# Mutational analysis of a minibinder against an NYN domain-containing protein

A tryptophan on a β-strand is the most distinctive residue of this site on the target, an NYN domain-containing protein. Beside that strand lies a helix bearing several nonpolar side chains. All structures and binding changes described here come from computational prediction, and none was measured experimentally.

Target sequence: MRDRSRALPREFRDRALHLVDIENLTGTGLPDPRAVQRARHALNGAVPVGAGDLVVVGSSHAAALAIFEGWGVARFVWRSGHDGADLALLGVLEEDVTTRFDHVVIASGDGIFAEAAARLGAGGCDVTVVAREGGISRRLWTAVQDVRLLRHPGAPGPAVARSAGGGFTTAA

Starting 74-residue binder: GEIYMKELGELVKRVLKEVDSKKFMKMSKEEQLEVLAKNGSVRKYMEDNGFDEQEKKDVLEIILPILIHFIRKQ

In silico complex, binder last:
């Protein structure tokens, strides 16, 4: 367990924030609904969604139908343009996350999240990164201790998560 | 921008009852987007969420394929 000297208010304890970069996780900016559904199942198998957790799915607006059909009830953030999905998800992290959540799950291998992951860890949150096997940047790998890799999330057949252990470059 | 998918689904179901599905499916994409942009329920949804001009364009592009999906399932 990480540092608990900053215990959250009772109503926020044991809560996780799940940020899902669905285009990164599926490996395409235009996933079909079945790929989204399979990726959701693989991710949830690697890191279960508890009662009181918040799940935010981010993408460009072009993936919205696939998310609507394949993910279902979710909070969806989007931003058009280059790196839009990443910027939308990073915007969620700009709020005071460490006062509301014990745990942040970043379902993306993109290095753009590395600085935020390090800051969250330093702020007392446990940070888990879930990424496609072979699809995690070195920056992100070195920023967190808990990395879980999925084989072919979104593809037919079982996607087995394995713990890979990251390099811890910032202490909480 | 931000959307809760449950609320989006409720909006699309309301719009489905307010458009003539057969006429709508015969329109070009540009005509379909114009119908959505002028629809009272869609306009209220966009006002309530405070979307900027780019976000409004994106939201129409989000609604359209979901509405078509619902029409095809009828």
């Amino acid at each position: 367990m990480r540092d608990r000297s900053r215990a959250l208010p009772r109503e926020f304890r044991d809560r996780a924030l799940h940020l899902v970069d669905i285009e990164n996780l599926t490996g395409t900016g235009l996933p079909d609904p079945r790929a989204v559904q399979r990726a959701r199942h693989a991710l949830n198998g690697a890191v279960p969604v508890g009662a009181g957790d918040l799940v935010v799915v981010g993408s460009s607006h072009a993936a919205a139908l696939a998310i609507f059909e394949g993910w279902g009830v979710a909070r969806f953030v989007w931003r058009s343009g280059h790196d839009g999905a990443d910027l939308a998800l990073l915007g969620v992290l700009e709020e005071d996350v460490t006062t509301r959540f014990d745990h942040v799950v970043i379902a993306s291998g993109d290095g753009i999240f590395a600085e935020a992951a390090a800051r969250l860890g330093a702020g007392g949150c446990d940070v888990t990164v879930v990424a496609r096997e072979g699809g995690i940047s070195r920056r992100l790998w070195t920023a967190v201790q808990d990395v879980r890799l999925l084989r072919h999330p979104g593809a037919p057949g079982p996607a087995v998560a394995r713990s890979a252990g990251g390099g811890f470059t910032t202490a909480a | 921008g931000e959307i809760y998918m449950k609320e989006l689904g409720e909006l699309v179901k309301r719009v489905l009852k307010e458009v003539d599905s057969k006429k709508f499916m015969k329109m070009s994409k540009e005509e379909q987007l114009e119908v959505l942009a002028k629809n009272g329920s869609v306009r209220k949804y966009m006002e309530d969420n405070g979307f900027d001009e780019q976000e409004k364009k994106d939201v129409l592009e989000i609604i359209l394929p979901i509405l078509i999906h619902f029409i095809r399932k009828q």

Initially, the binder's N-terminal strand pairs with the target strand carrying Trp78, while the binder's fifth helix lies across that tryptophan and the target helix. Each variant is compared with the parent sequence, meaning the best design up to that point.

## 1. Q54T and D58Q

In the binder's fifth helix, Gln54 grazes target Ser80, while Asp58 rests against target His61 and Trp78 and hydrogen-bonds to Trp78 and Ser80. Together, Q54T and D58Q are predicted to be neutral, and the parent stays. Thr54 makes no lasting contact, Gln58 gives up only the Ser80 bond, and binder Glu61 gains a hydrogen bond to target His61. These small changes may offset each other.

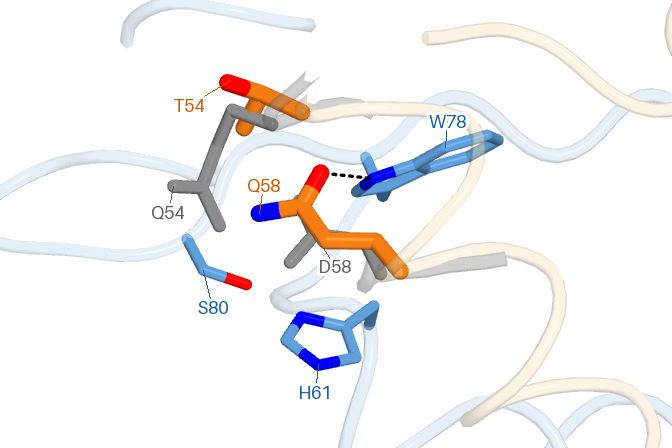
D58Q and Q54T near target His61, Trp78 and Ser80, with old side chains gray, new ones orange and target residues blue. Only one of the repeated predictions is pictured each time, with dashes for its possible hydrogen bonds; the text counts only contacts that most of the models share.

## 2. G1V

G1V adds a branched side chain at the start of the binder strand, where glycine shares a backbone hydrogen bond with target Trp78. The variant ranks worse and is dropped. Val1 keeps the bond and leans on Trp78, but binder Phe51 and Glu55 lose contact with that residue, suggesting that valine crowds its surroundings.

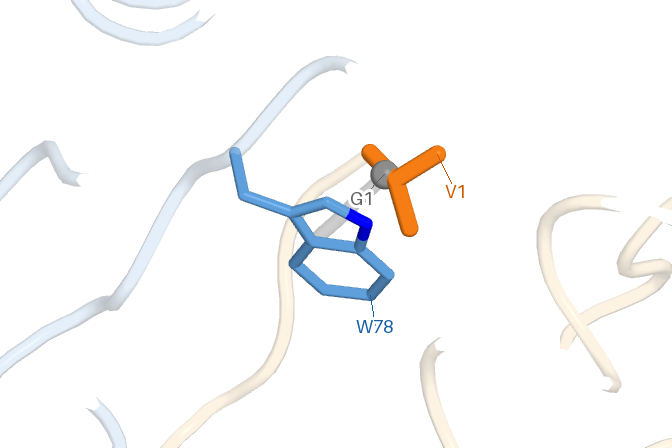
G1V beside target Trp78.

## 3. I3A

I3A shortens binder Ile3, a strand residue that pairs with the backbone of target Phe76 and packs against Trp78. This variant is expected to be a much weaker binder and is discarded. No reliable binding arrangement emerges, so new contacts cannot be assigned. Alanine probably offers too little nonpolar surface to seat the strand against the tryptophan.

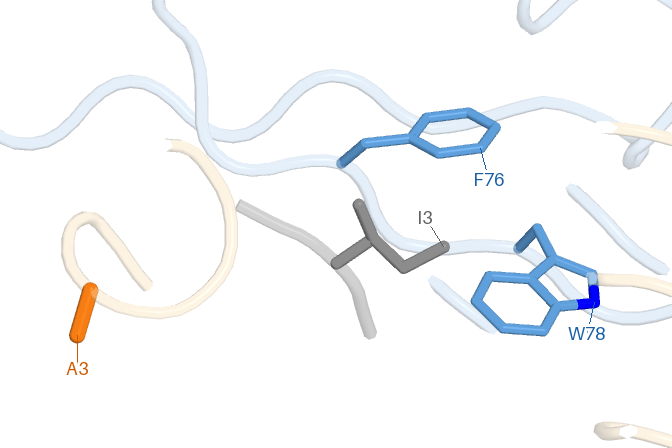
I3A laid onto the parent's pose, with target Phe76 and Trp78.

## 4. E2K and V59S

E2K reverses the charge of binder Glu2, which lies against target Arg75 and Val77 and forms a salt bridge with the arginine. V59S replaces a fifth-helix valine touching target Trp78. The pair is computed to be strongly unfavorable and is not kept. Lys2 sits against the like-charged Arg75 but bridges to target Glu95, and Ser59 still touches Trp78. Repulsion or a polar group against the indole ring could be responsible, but the effects are not separated.

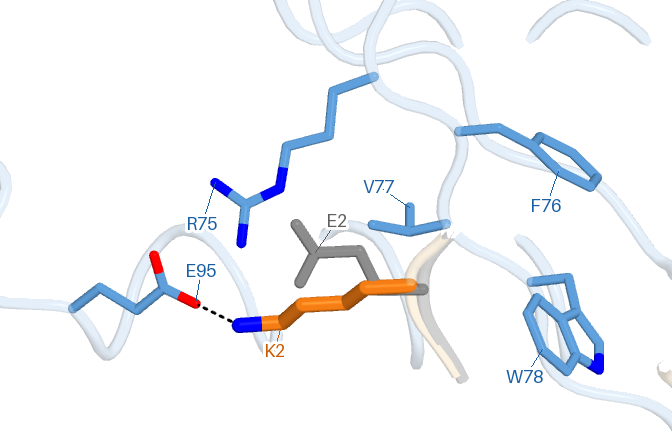
E2K with target Arg75, Val77 and Glu95.

## 5. G1V and F51S

Here G1V accompanies F51S. Binder Gly1 bonds to the backbone of target Trp78, and Phe51 reaches the same residue from a loop. The combination ranks far worse, leaving the parent unchanged. Val1 again bonds to and touches Trp78, Ser51 has no stable contact, and Trp78 loses its hydrogen bond with binder Asp58 and its packing with Val59. Since G1V alone costs less, removing the phenyl ring probably disturbs this cluster further.

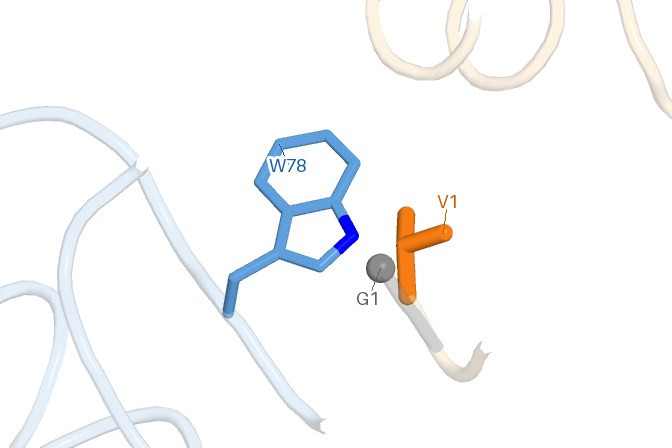
G1V in the double mutant, next to target Trp78.

## 6. I3G and E55D

I3G and E55D trim binder residues that contact target Trp78 from the strand and the fifth helix, respectively. The change is predicted to be highly deleterious and is rejected. The modelled complex is too uncertain to reveal contacts. Given the result for I3A, losing the Ile3 side chain may suffice as an explanation, although the share of E55D is unknown.

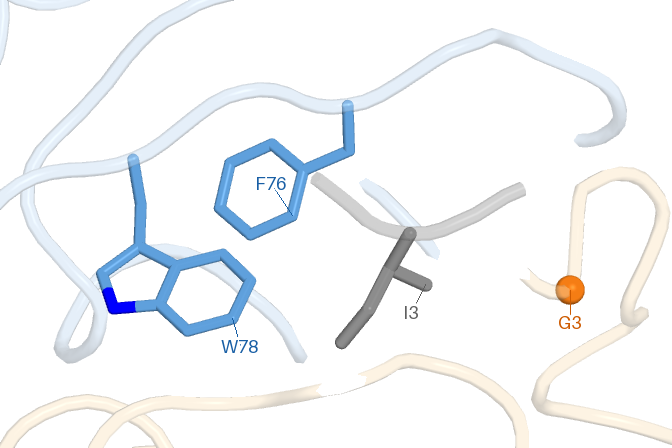
I3G superimposed on the parent's pose, with target Phe76 and Trp78.

## 7. I3L and F70N

I3L reshapes the binder strand's contact with target Trp78, and F70N removes a fifth-helix ring resting on target Phe68. The variant ranks about level with the parent sequence, which is retained. Leu3 preserves the backbone pairing and touches both target Phe76 and Trp78, whereas Asn70 makes no consistent contact. Leucine apparently supplies the bulk that alanine and glycine lack. Phe70 may be dispensable, or leucine may compensate for its loss.

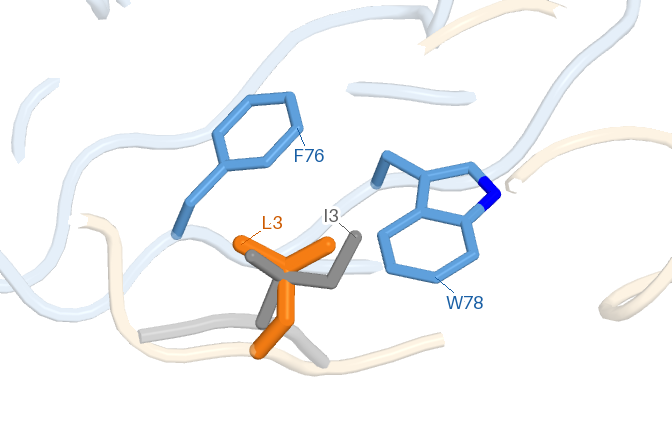
I3L with target Phe76 and Trp78.

## 8. E55S and D58N

E55S alters binder Glu55, which touches target Trp78, and D58N neutralizes the aspartate bonded to target Trp78 and Ser80. A weaker binder is expected, so neither is adopted. Ser55 only brushes Trp78. Asn58 stays against target His61 and Trp78 without either hydrogen bond, although binder Glu61 gains one to His61. Because Gln58 keeps the Trp78 bond in a neutral variant, losing it is a plausible cause, though E55S may contribute.

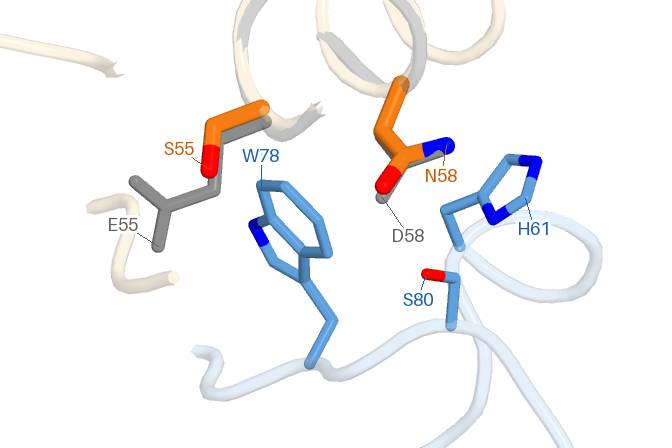
D58N and E55S near target His61, Trp78 and Ser80.

## 9. E61N

Binder Glu61, a fifth-helix residue with only a glancing contact to target His61, becomes asparagine. The mutation is computed to make little difference and is not carried forward. Asn61 is similarly peripheral, which suggests that little depends on this side chain in the current parent.

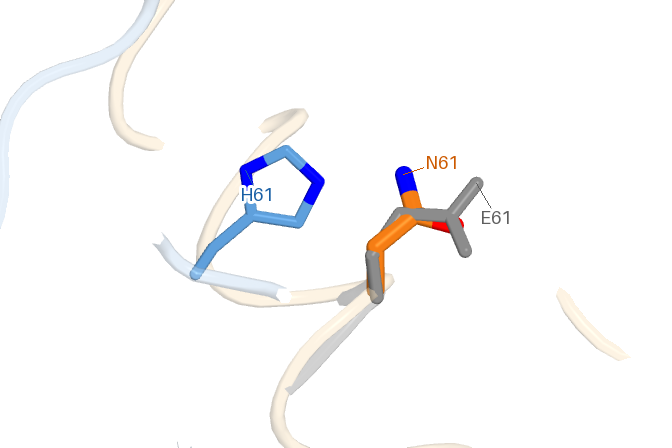
Binder mutation E61N beside target His61.

## 10. M5Y

M5Y replaces Met5 in the binder's first helix, which nestles among target Ile67, Phe68 and Phe76 and bonds to the backbone of Ala74. It is predicted to be severely deleterious, and methionine stays. Tyr5 retains these contacts and adds a hydrogen bond to the backbone of target Ala64, so the contacts alone do not explain the result. A rigid, polar-tipped ring may fit this hydrophobic patch less well than flexible methionine.

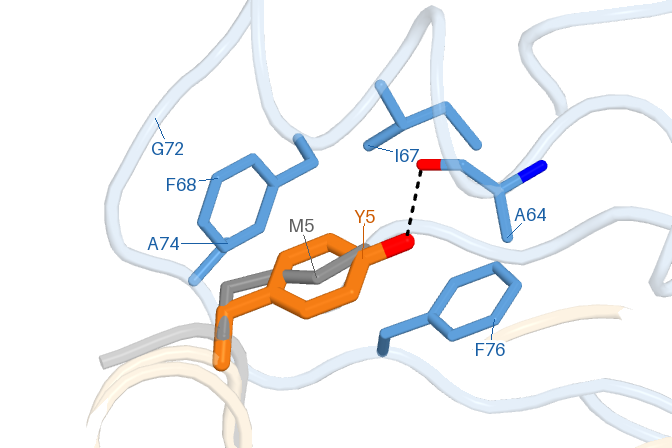
M5Y among target Ala64, Ile67, Phe68, Ala74 and Phe76.

## 11. I62L and I66Y

I62L and I66Y lie on one face of the binder's fifth helix. Ile62 contacts target His61, Ala64 and Trp78, while Ile66 contacts target Leu65 and Phe68. The variant ranks much worse and is set aside. It cannot be placed on the target with confidence. This surface may be sensitive to side-chain shape or size, but neither mutation can be singled out.

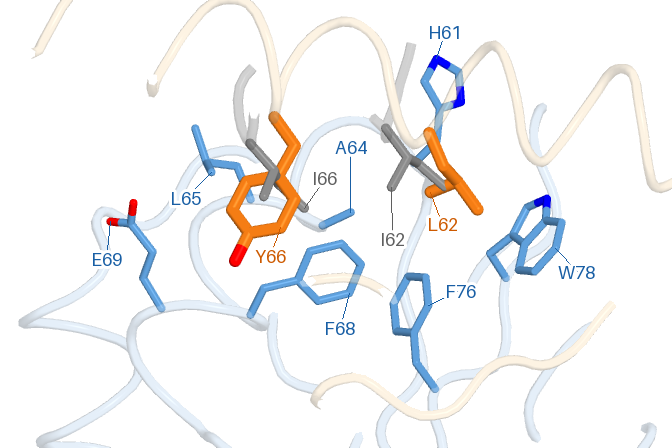
I62L and I66Y with target His61, Ala64, Leu65, Phe68 and Trp78.

## 12. I62V and P65G

I62V shortens the binder residue spanning target His61, Ala64 and Trp78, and P65G replaces a fifth-helix proline that skims target Leu65. Computation finds the pair very unfavorable, and the parent stands. Val62 no longer reaches Trp78, Gly65 remains marginal, and binder Ile66 loses target Leu65, although binder Glu61 bonds to target His61. Reduced packing and a more flexible helix could both contribute.

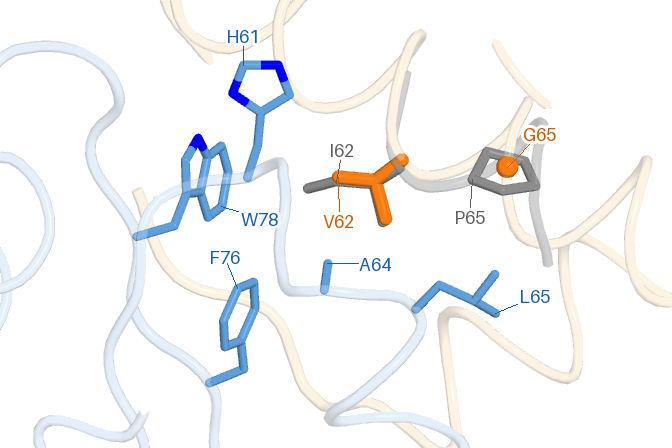
I62V and P65G near target His61, Ala64, Leu65 and Trp78.

## 13. Y4D

Y4D puts an acidic residue in the binder strand where tyrosine lies against target Arg75. The variant is expected to be a stronger binder and becomes the parent sequence. Asp4 only lightly touches target Ala74 and Arg75, so direct contacts do not account for the gain. Longer-range attraction to the arginine is possible, although no salt bridge appears.

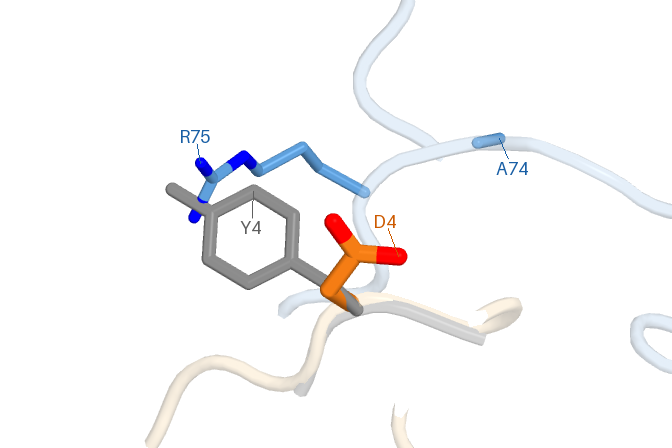
Y4D beside target Ala74 and Arg75.

## 14. E2R

With Asp4 in place, E2R replaces the binder glutamate that touches target Val77 and forms a salt bridge with Arg75. The predicted effect is neutral, and the mutation is not kept. Arg2 retains the Val77 contact and bridges to target Glu95, perhaps balancing repulsion from nearby Arg75. This tolerance casts suspicion on V59S in variant 4, although both the basic residue and the parent differ.

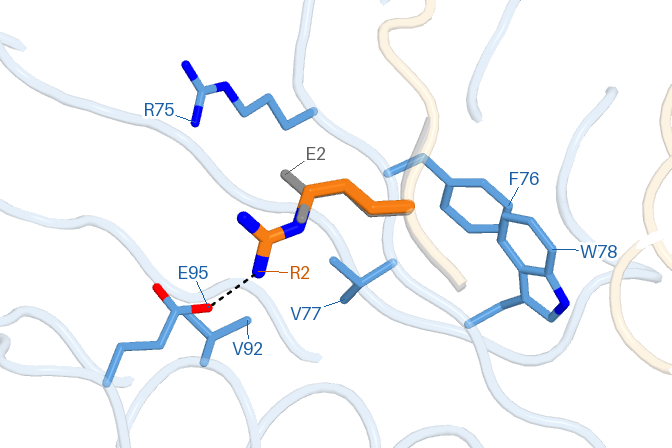
E2R with target Arg75, Val77 and Glu95.

## 15. D58E and H69Y

D58E lengthens the binder carboxylate bonded to target Trp78 and Ser80. H69Y replaces a fifth-helix histidine that touches target Leu65 and Glu69 and hydrogen-bonds to the latter. The pair is computed to be favorable, and both enter the parent sequence. Glu58 preserves the aspartate's contacts, while Tyr69 keeps the packing without the hydrogen bond. Binder Glu61 gains a bond to target His61, and binder Glu55 leaves Trp78. Longer reach at position 58 or a broader ring over Leu65 might help, but neither is tested alone.

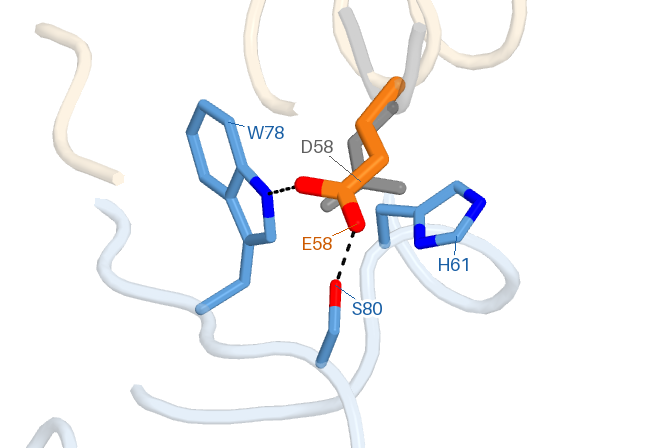
D58E near target His61, Trp78 and Ser80.

## 16. E2S and L64A

E2S removes the binder glutamate that contacts target Arg75 and Val77, and L64A shortens a fifth-helix leucine with no persistent target contact. The variant ranks better, so both mutations are kept. Ser2 lacks the salt bridge and merely skirts the target strand from Arg75 to Trp78, while Ala64 stays off the interface. The contacts offer no clear explanation, although the salt bridge appears dispensable.

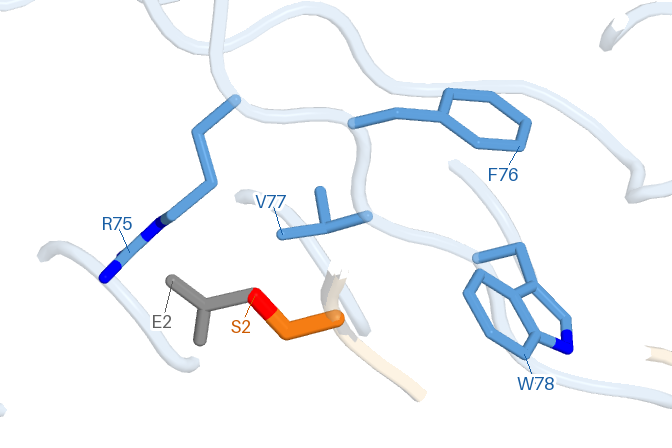
E2S alongside target Arg75, Phe76, Val77 and Trp78.

## The resulting design and the target's preferences

Variant 16 is the best design overall, carrying E2S, Y4D, D58E, L64A and H69Y. It ranks far better than the starting binder, and its interface is predicted with confidence.

Final sequence: GSIDMKELGELVKRVLKEVDSKKFMKMSKEEQLEVLAKNGSVRKYMEDNGFDEQEKKEVLEIIAPILIYFIRKQ

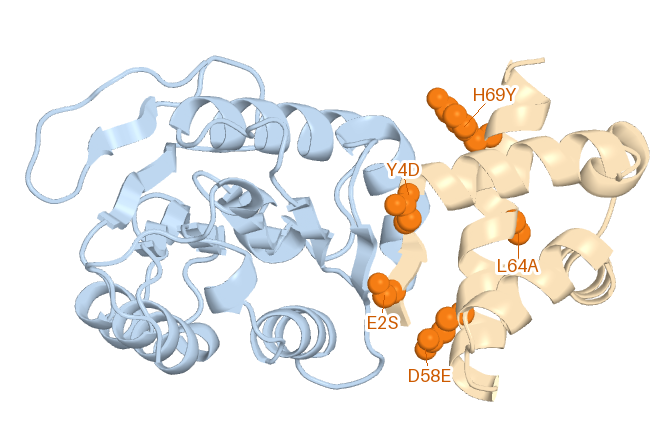
The final complex, with the target pale blue, the binder pale orange and side chains that differ from the start as orange spheres.

The predictions favor a binder whose backbone at positions 1, 3 and 5 pairs with target Trp78, Phe76 and Ala74. They prefer glycine at position 1, a large aliphatic residue at 3, and methionine at 5 for the patch around target Ile67, Phe68 and Phe76. Aspartate is favored over tyrosine at binder position 4, while position 2 need not be acidic.

On the binder's fifth helix, the favored arrangement has a residue at 58 that hydrogen-bonds to target Trp78, with glutamate in the best design. Binder Val59, Ile62 and Ile66 supply nonpolar packing across the tryptophan and the target helix, and Tyr69 covers target Leu65. Binder positions 61 and 70 appear more forgiving.

The predictions argue against valine at binder position 1, a small residue at 3 and tyrosine at 5. Less certainly, because the evidence comes from paired mutations, they also disfavor serine at 51 or 59, asparagine at 58, and reshaping the isoleucines at 62 and 66.